Q: The target is an archaeal KEOPS complex subunit: MPEASTTIDIHYEDSKTARSIMEAISPDNLDAPEGIDVAAKVEGNTLKISISCSRDIGSLLSTVDDLLSCIQAAESAIDKIEK

The starting nanobody, numbered sequentially like the target, is: QVQLQESGGGLVQAGGSLRLSCTVSGRLPRYSFVGWFRQAAGKGREFVAAMMWYVVLTYHTDSVKGRFTISKDSAKNTMYLQMNSLKPEDTAVYYCAHFHNLSSILNPDDVDNWGQGTQVTVSS

Folding the sequences together gives this model.
Amino acid sequence: MPEASTTIDIHYEDSKTARSIMEAISPDNLDAPEGIDVAAKVEGNTLKISISCSRDIGSLLSTVDDLLSCIQAAESAIDKIEK
Amino acid sequence: QVQLQESGGGLVQAGGSLRLSCTVSGRLPRYSFVGWFRQAAGKGREFVAAMMWYVVLTYHTDSVKGRFTISKDSAKNTMYLQMNSLKPEDTAVYYCAHFHNLSSILNPDDVDNWGQGTQVTVSS
Repeated sequence: MPEASTTIDIHYEDSKTARSIMEAISPDNLDAPEGIDVAAKVEGNTLKISISCSRDIGSLLSTVDDLLSCIQAAESAIDKIEK
Repeated sequence: QVQLQESGGGLVQAGGSLRLSCTVSGRLPRYSFVGWFRQAAGKGREFVAAMMWYVVLTYHTDSVKGRFTISKDSAKNTMYLQMNSLKPEDTAVYYCAHFHNLSSILNPDDVDNWGQGTQVTVSS
């Protein structure tokens, strides 16, 4: 089956925040299904995420949506700590 | 209230190019998607391309991959669809859309806001 993929680049104000979000969305924490590969890295202040899927497009879209939900939750948690 | 206004449609010969614009009024949430759907006569709305408004992410349907490019001019609050190598099959009303889940591209009923649409007609 042809592979489908997408990438997400999120800019933060500092690299410490970007790394904290990266840890929160690690593959072990996301419970990604088979056929979905999620890779994340921090370059400077930017979190770069690659998502590739050898399954159907619906699985890719659901994974992106779940990942963005996890990112938003992690960002909220960091904001509360830093206040 | 988010409002979307399309422009740039028109008549073009096969093989030609057009650039559509979508101006966004109002405030979008940080993780909003904005994108393009199209509706050919007698058919439902089908997904074309999307991007996130504040975050770098783009996604295109297979039928337009390599021919259409989605982009944004943040200073003008305007999203663009550059359409190259147009085919008669691309003839449709093109709609700008705002949505909060990428999975909405499979279900247009989940789109949060629609523009009014702009007609693109590609003659052979």

A: All structures and binding changes here are computed predictions, unconfirmed by measurement.

Q: The binder's L57, in CDR2, rests against the target's I8. Where does L57V land relative to the starting baseline?

A: Below it in predicted binding. Valine only grazes target T6 and T7, and binder Y59 loses target I57. New backbone hydrogen bonds nearby and a salt bridge from binder R30 to target E75 don't compensate. Valine is probably too short to pack well here.

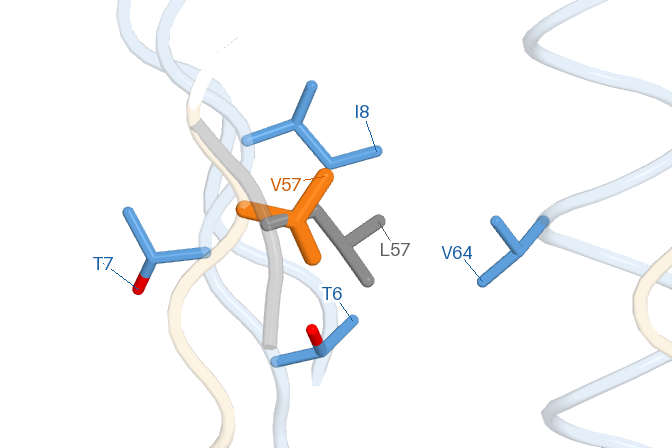
L57V beside target T6, T7, I8 and V64, with the old side chain gray, the new one orange and target residues blue. Throughout, dashed lines are the polar contacts of just the one model drawn; only those that persist from model to model count as bonds in the text.

Q: In CDR3, binder S103 hydrogen-bonds to target D65 through backbone and side chain. Does S103T compromise binding?

A: No, it's a predicted improvement and becomes the baseline. Threonine keeps that bonding and adds contact with target L61 and S62, plausibly through its extra methyl group.

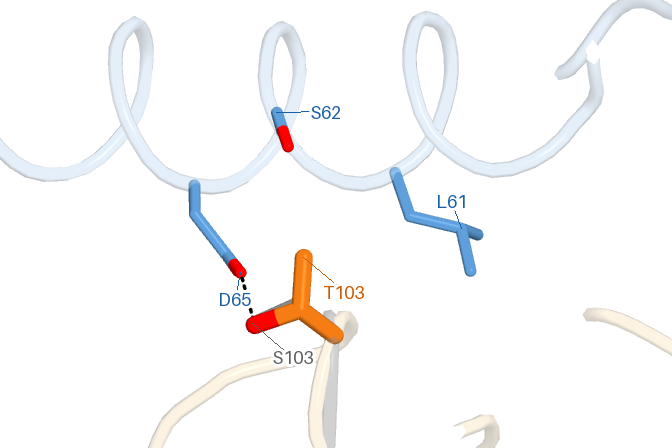
S103T with target L61, S62 and D65.

Q: Binder M52, in CDR2, lies against target L68. Should M52L be considered a gain-of-binding mutation?

A: No, it's predicted to be neutral, so methionine stays. Leucine also meets L68, and its similar size and hydrophobicity seem to serve equally well.

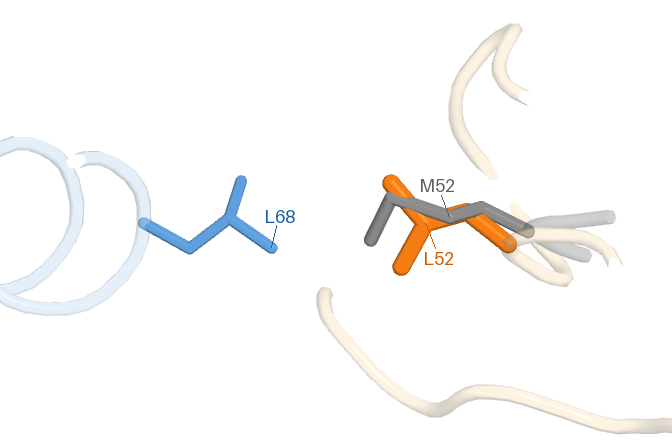
M52L next to target L68.

Q: In CDR1, binder Y31 contacts target L68, Q72 and E75, hydrogen-bonding to E75. Does Y31H make the binder stickier?

A: No, far less sticky in the prediction. Histidine retains the Q72 contact and the hydrogen bond but no longer packs against L68 or E75. Tyrosine's larger ring likely matters for covering this helix.

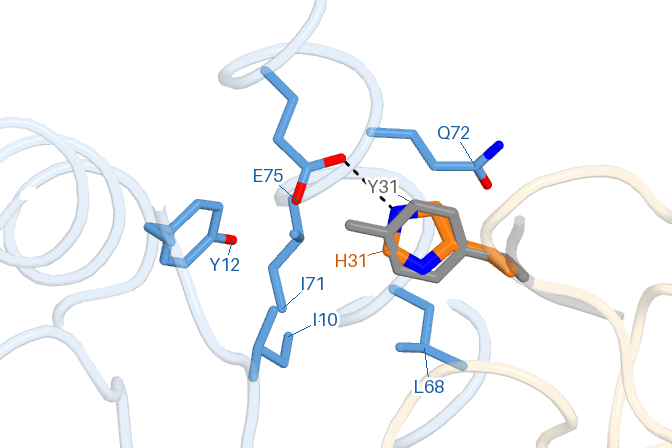
Y31H among target residues including L68, Q72 and E75.

Q: Binder R30, also in CDR1, only brushes target I10, H11, Y12 and E75. Where does R30Y land?

A: Far below the baseline in predicted binding. The design has no reliable docked arrangement, so contacts can't explain the drop. A rigid, neutral ring may be a poor substitute for a flexible positive chain near acidic E75.

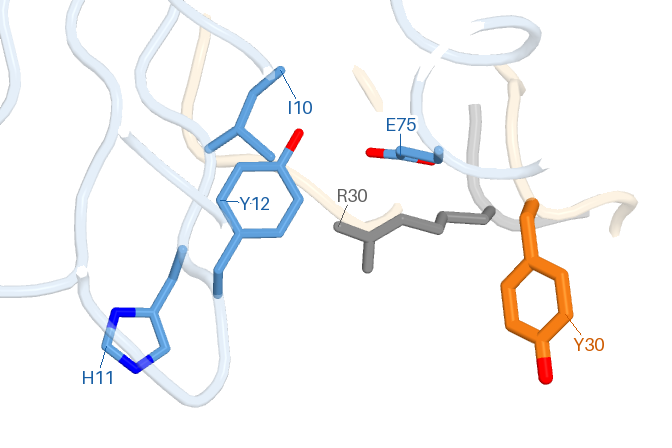
R30Y overlaid on the earlier design's pose, near target I10, H11, Y12 and E75.

Q: Binder I105, in CDR3, leans on target L61. Does I105M compromise binding?

A: Yes, it's predicted to. Methionine still reaches L61, so the contacts offer no clear cause. Perhaps a flexible, unbranched chain fits less snugly.

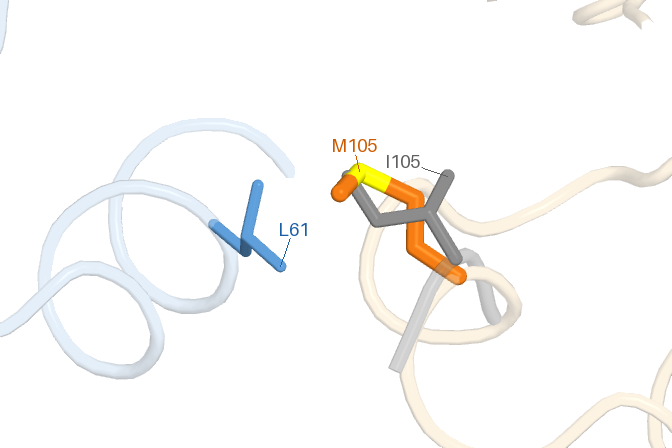
I105M beside target L61.

Q: Binder N101, in CDR3, sits against target D65. Is N101K a gain-of-binding mutation?

A: No, predicted binding is about the same, and asparagine stays. Lysine touches D65 without forming a salt bridge, which may be why the opposite charge adds nothing evident.

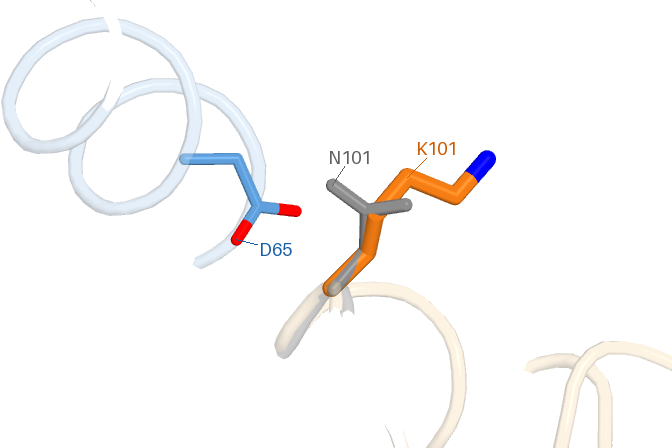
N101K beside target D65.

Q: Binder L106 is another CDR3 residue against target L61. Does L106S make the binder stickier?

A: No, it's expected to be less sticky. Serine hardly reaches L61, although the backbone of binder T58 gains a hydrogen bond to target T6. A small polar side chain probably leaves this hydrophobic spot poorly covered.

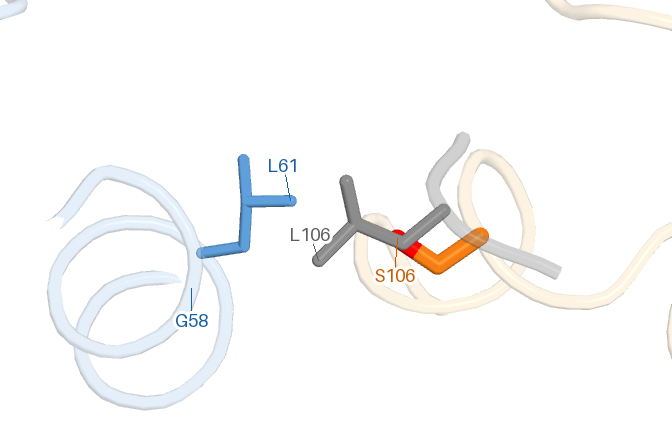
L106S with target G58 and L61.

Q: Back to binder R30 and its light contact with target I10, H11, Y12 and E75. Where does R30P land?

A: Far below the baseline, by prediction. No binding mode can be assigned with confidence, so any explanation is tentative. Proline removes the charge, as tyrosine does, and may also distort CDR1.

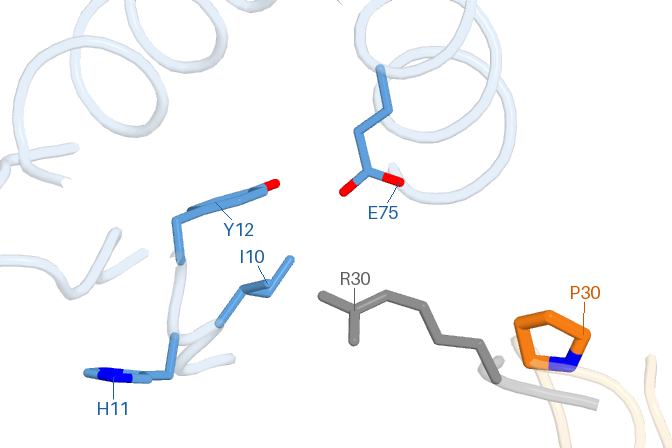
R30P superimposed on the earlier design's pose, with target I10, H11, Y12 and E75.

Q: Binder V56, in CDR2, touches target D9, and their backbones share a hydrogen bond. Does V56G compromise binding?

A: No, predicted binding improves, and this is the new baseline. The side-chain contact goes while the hydrogen bond remains. Glycine may let the loop settle more easily along the target strand, and it takes a greasy group away from a charged residue.

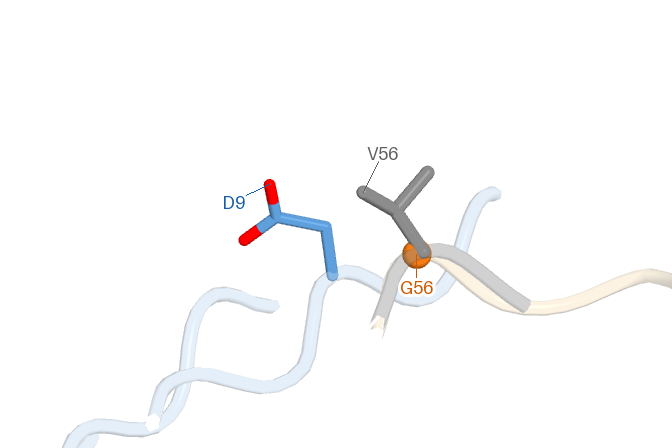
V56G beside target D9.

Q: Should M52Y, replacing the binder methionine against target L68, count as a gain-of-binding mutation?

A: No, it brings a large predicted loss, and the complex can't be modelled with confidence. Since leucine is tolerated, tyrosine's bulky ring may simply not fit.

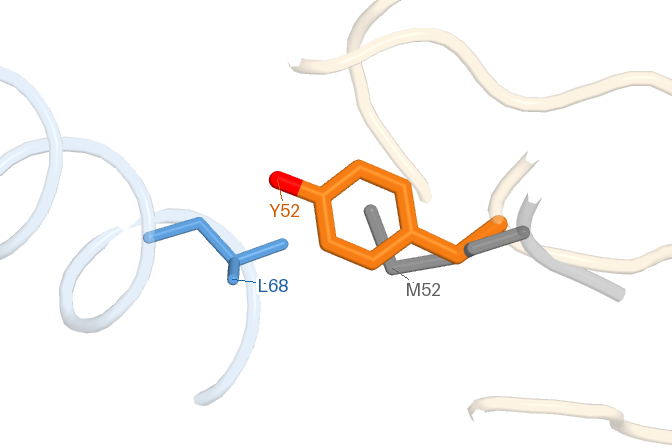
M52Y near target L68.

Q: Binder R30 still just skims target I10, H11, Y12 and E75. Does R30K make the binder stickier?

A: No, about equally sticky in the prediction, so arginine stays. Lysine forms a salt bridge with E75, and binder Y59 picks up target L61. Alongside tyrosine and proline, this suggests the position needs a long, flexible, positive side chain.

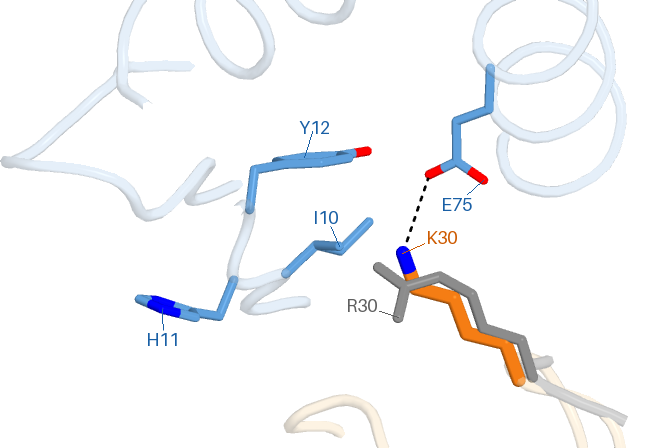
R30K with target I10, H11, Y12 and E75.

Q: Where does L57F land, replacing the binder leucine that rests on target I8?

A: Above the baseline in predicted binding, so it's carried forward. Phenylalanine lies against target T6 instead. Given valine's result, a larger hydrophobic surface seems to suit this strand, though the contacts alone don't show why T6 is a better partner.

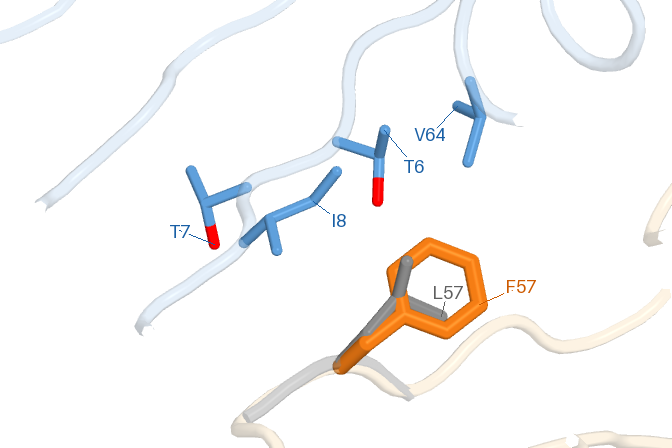
L57F near target T6, T7, I8 and V64.

Q: Does N101R, at the binder asparagine touching target D65, compromise binding?

A: No, it's predicted to match the baseline and isn't adopted. Like lysine, arginine contacts D65 without a salt bridge, so this position appears tolerant but indifferent to positive charge.

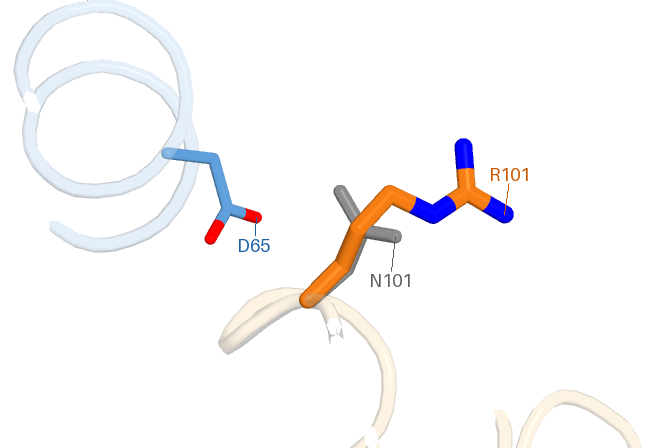
N101R next to target D65.

Q: Is I105L, at the binder isoleucine against target L61, a gain-of-binding mutation?

A: No, the prediction is neutral, and isoleucine stays. Leucine keeps the L61 contact, while binder Y59 gains one with target L60. Both branched side chains fare better than methionine, hinting that shape matters here.

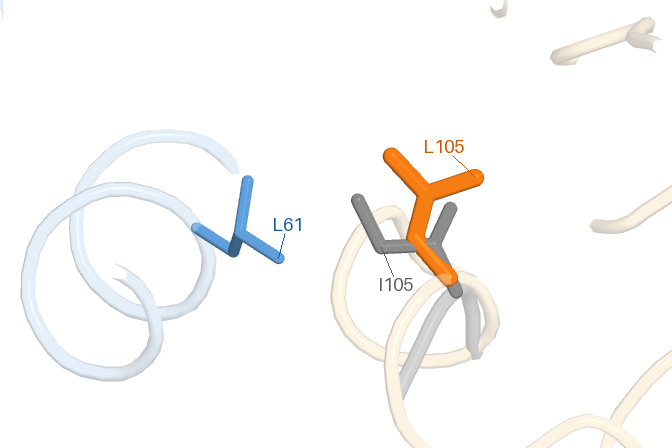
I105L next to target L61.

Q: Binder T103 touches target L61 and S62 and hydrogen-bonds to D65. Does reverting it with T103S make the binder stickier?

A: No, predicted stickiness is about equal, and threonine stays. Serine keeps the D65 bonding but gives up L61 and S62. Threonine's earlier advantage doesn't reappear now that CDR2 has changed, so it may be modest or depend on context.

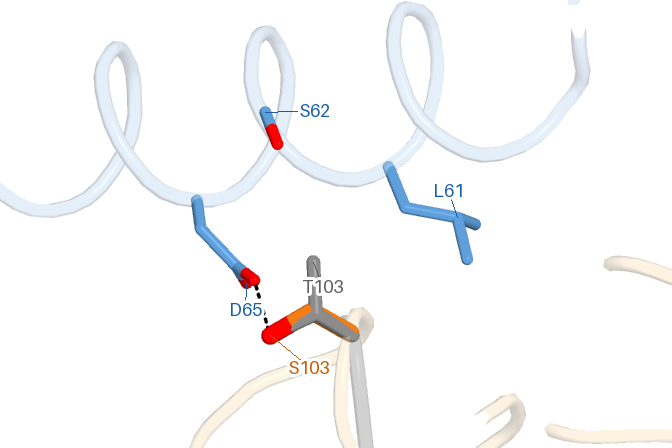
T103S with target L61, S62 and D65.

Q: Binder Y31 spans target L68, Q72 and E75 and hydrogen-bonds to E75. Where does Y31T land?

A: Far below the baseline in the prediction. Threonine keeps only a faint touch on Q72. Binder R30 trades a hydrogen bond to the target's H11 backbone, present in the current baseline, for a salt bridge with E75. As with histidine, losing tyrosine's broad coverage is the likely cost.

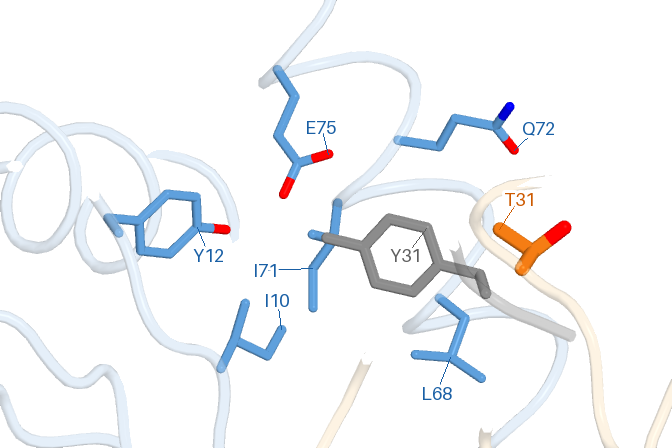
Y31T among target residues including L68, Q72 and E75.

Q: Binder T58, in CDR2, has only glancing contact with target T6. Does T58D compromise binding?

A: No, computed binding matches the baseline, which stays unchanged. Aspartate is just as peripheral, so its charge probably has little to interact with.

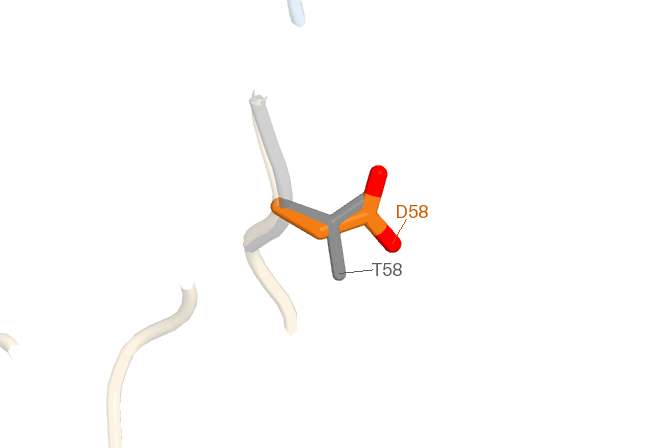
T58D, with no target residue close enough to be drawn.

Q: In CDR3, binder L102 nestles against target L61 and V64, and its backbone hydrogen-bonds to D65. Should L102H be considered a gain-of-binding mutation?

A: No, predicted binding falls sharply. Histidine keeps those contacts and also touches D65, so lost contact isn't the explanation. More likely, a polar ring is costly to bury against leucine and valine.

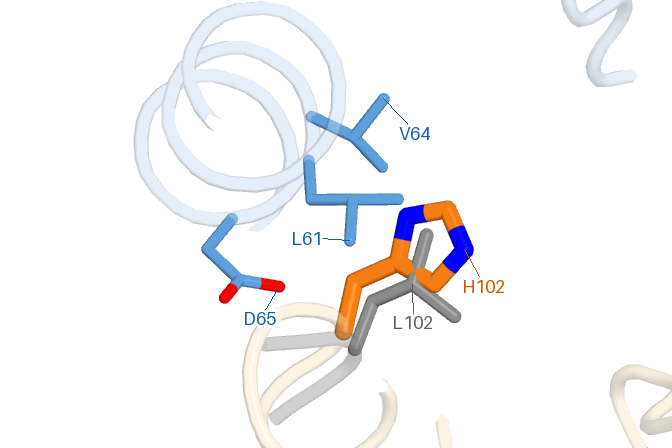
L102H with target L61, V64 and D65.

Q: Which design is best overall?

A: The one carrying V56G, L57F and S103T. It's predicted to bind far better than the start, and its interface is modelled with confidence.

Its sequence is: QVQLQESGGGLVQAGGSLRLSCTVSGRLPRYSFVGWFRQAAGKGREFVAAMMWYVGFTYHTDSVKGRFTISKDSAKNTMYLQMNSLKPEDTAVYYCAHFHNLTSILNPDDVDNWGQGTQVTVSS

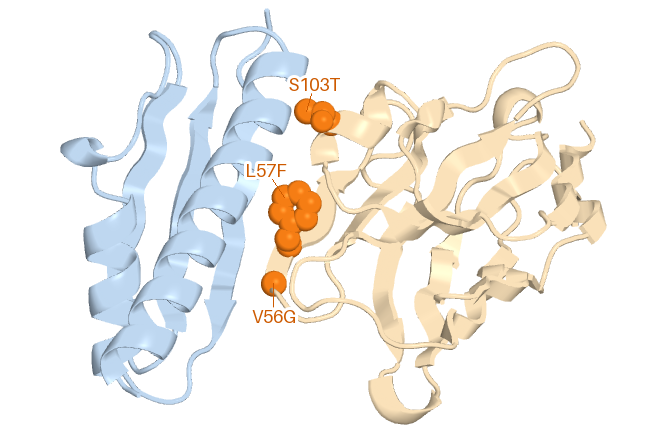
The final complex, with the target pale blue, the binder pale orange and the side chains that differ from the start as orange spheres.

Q: What does this target want from a binder?

A: The predictions favor hydrophobic coverage of the target helix at L61, V64 and L68, with hydrogen bonds to D65 and E75. In the binder's CDR3, that means leucine at 102 and 106, isoleucine or leucine at 105, and threonine or serine at 103. Further along the helix, they favor methionine or leucine at binder 52, tyrosine at 31, and arginine or lysine at 30.

Along the target strand, they favor glycine at binder 56, pairing with the D9 backbone, and phenylalanine at 57, against T6. Binder F33, V55 and Y59 also contact the target but are untested, while 58 and 101 tolerate the substitutions tried.

The predictions argue against polar replacements at binder 102 or 106, smaller side chains at 31 or 57, methionine at 105, a bulky ring at 52, and tyrosine or proline at 30.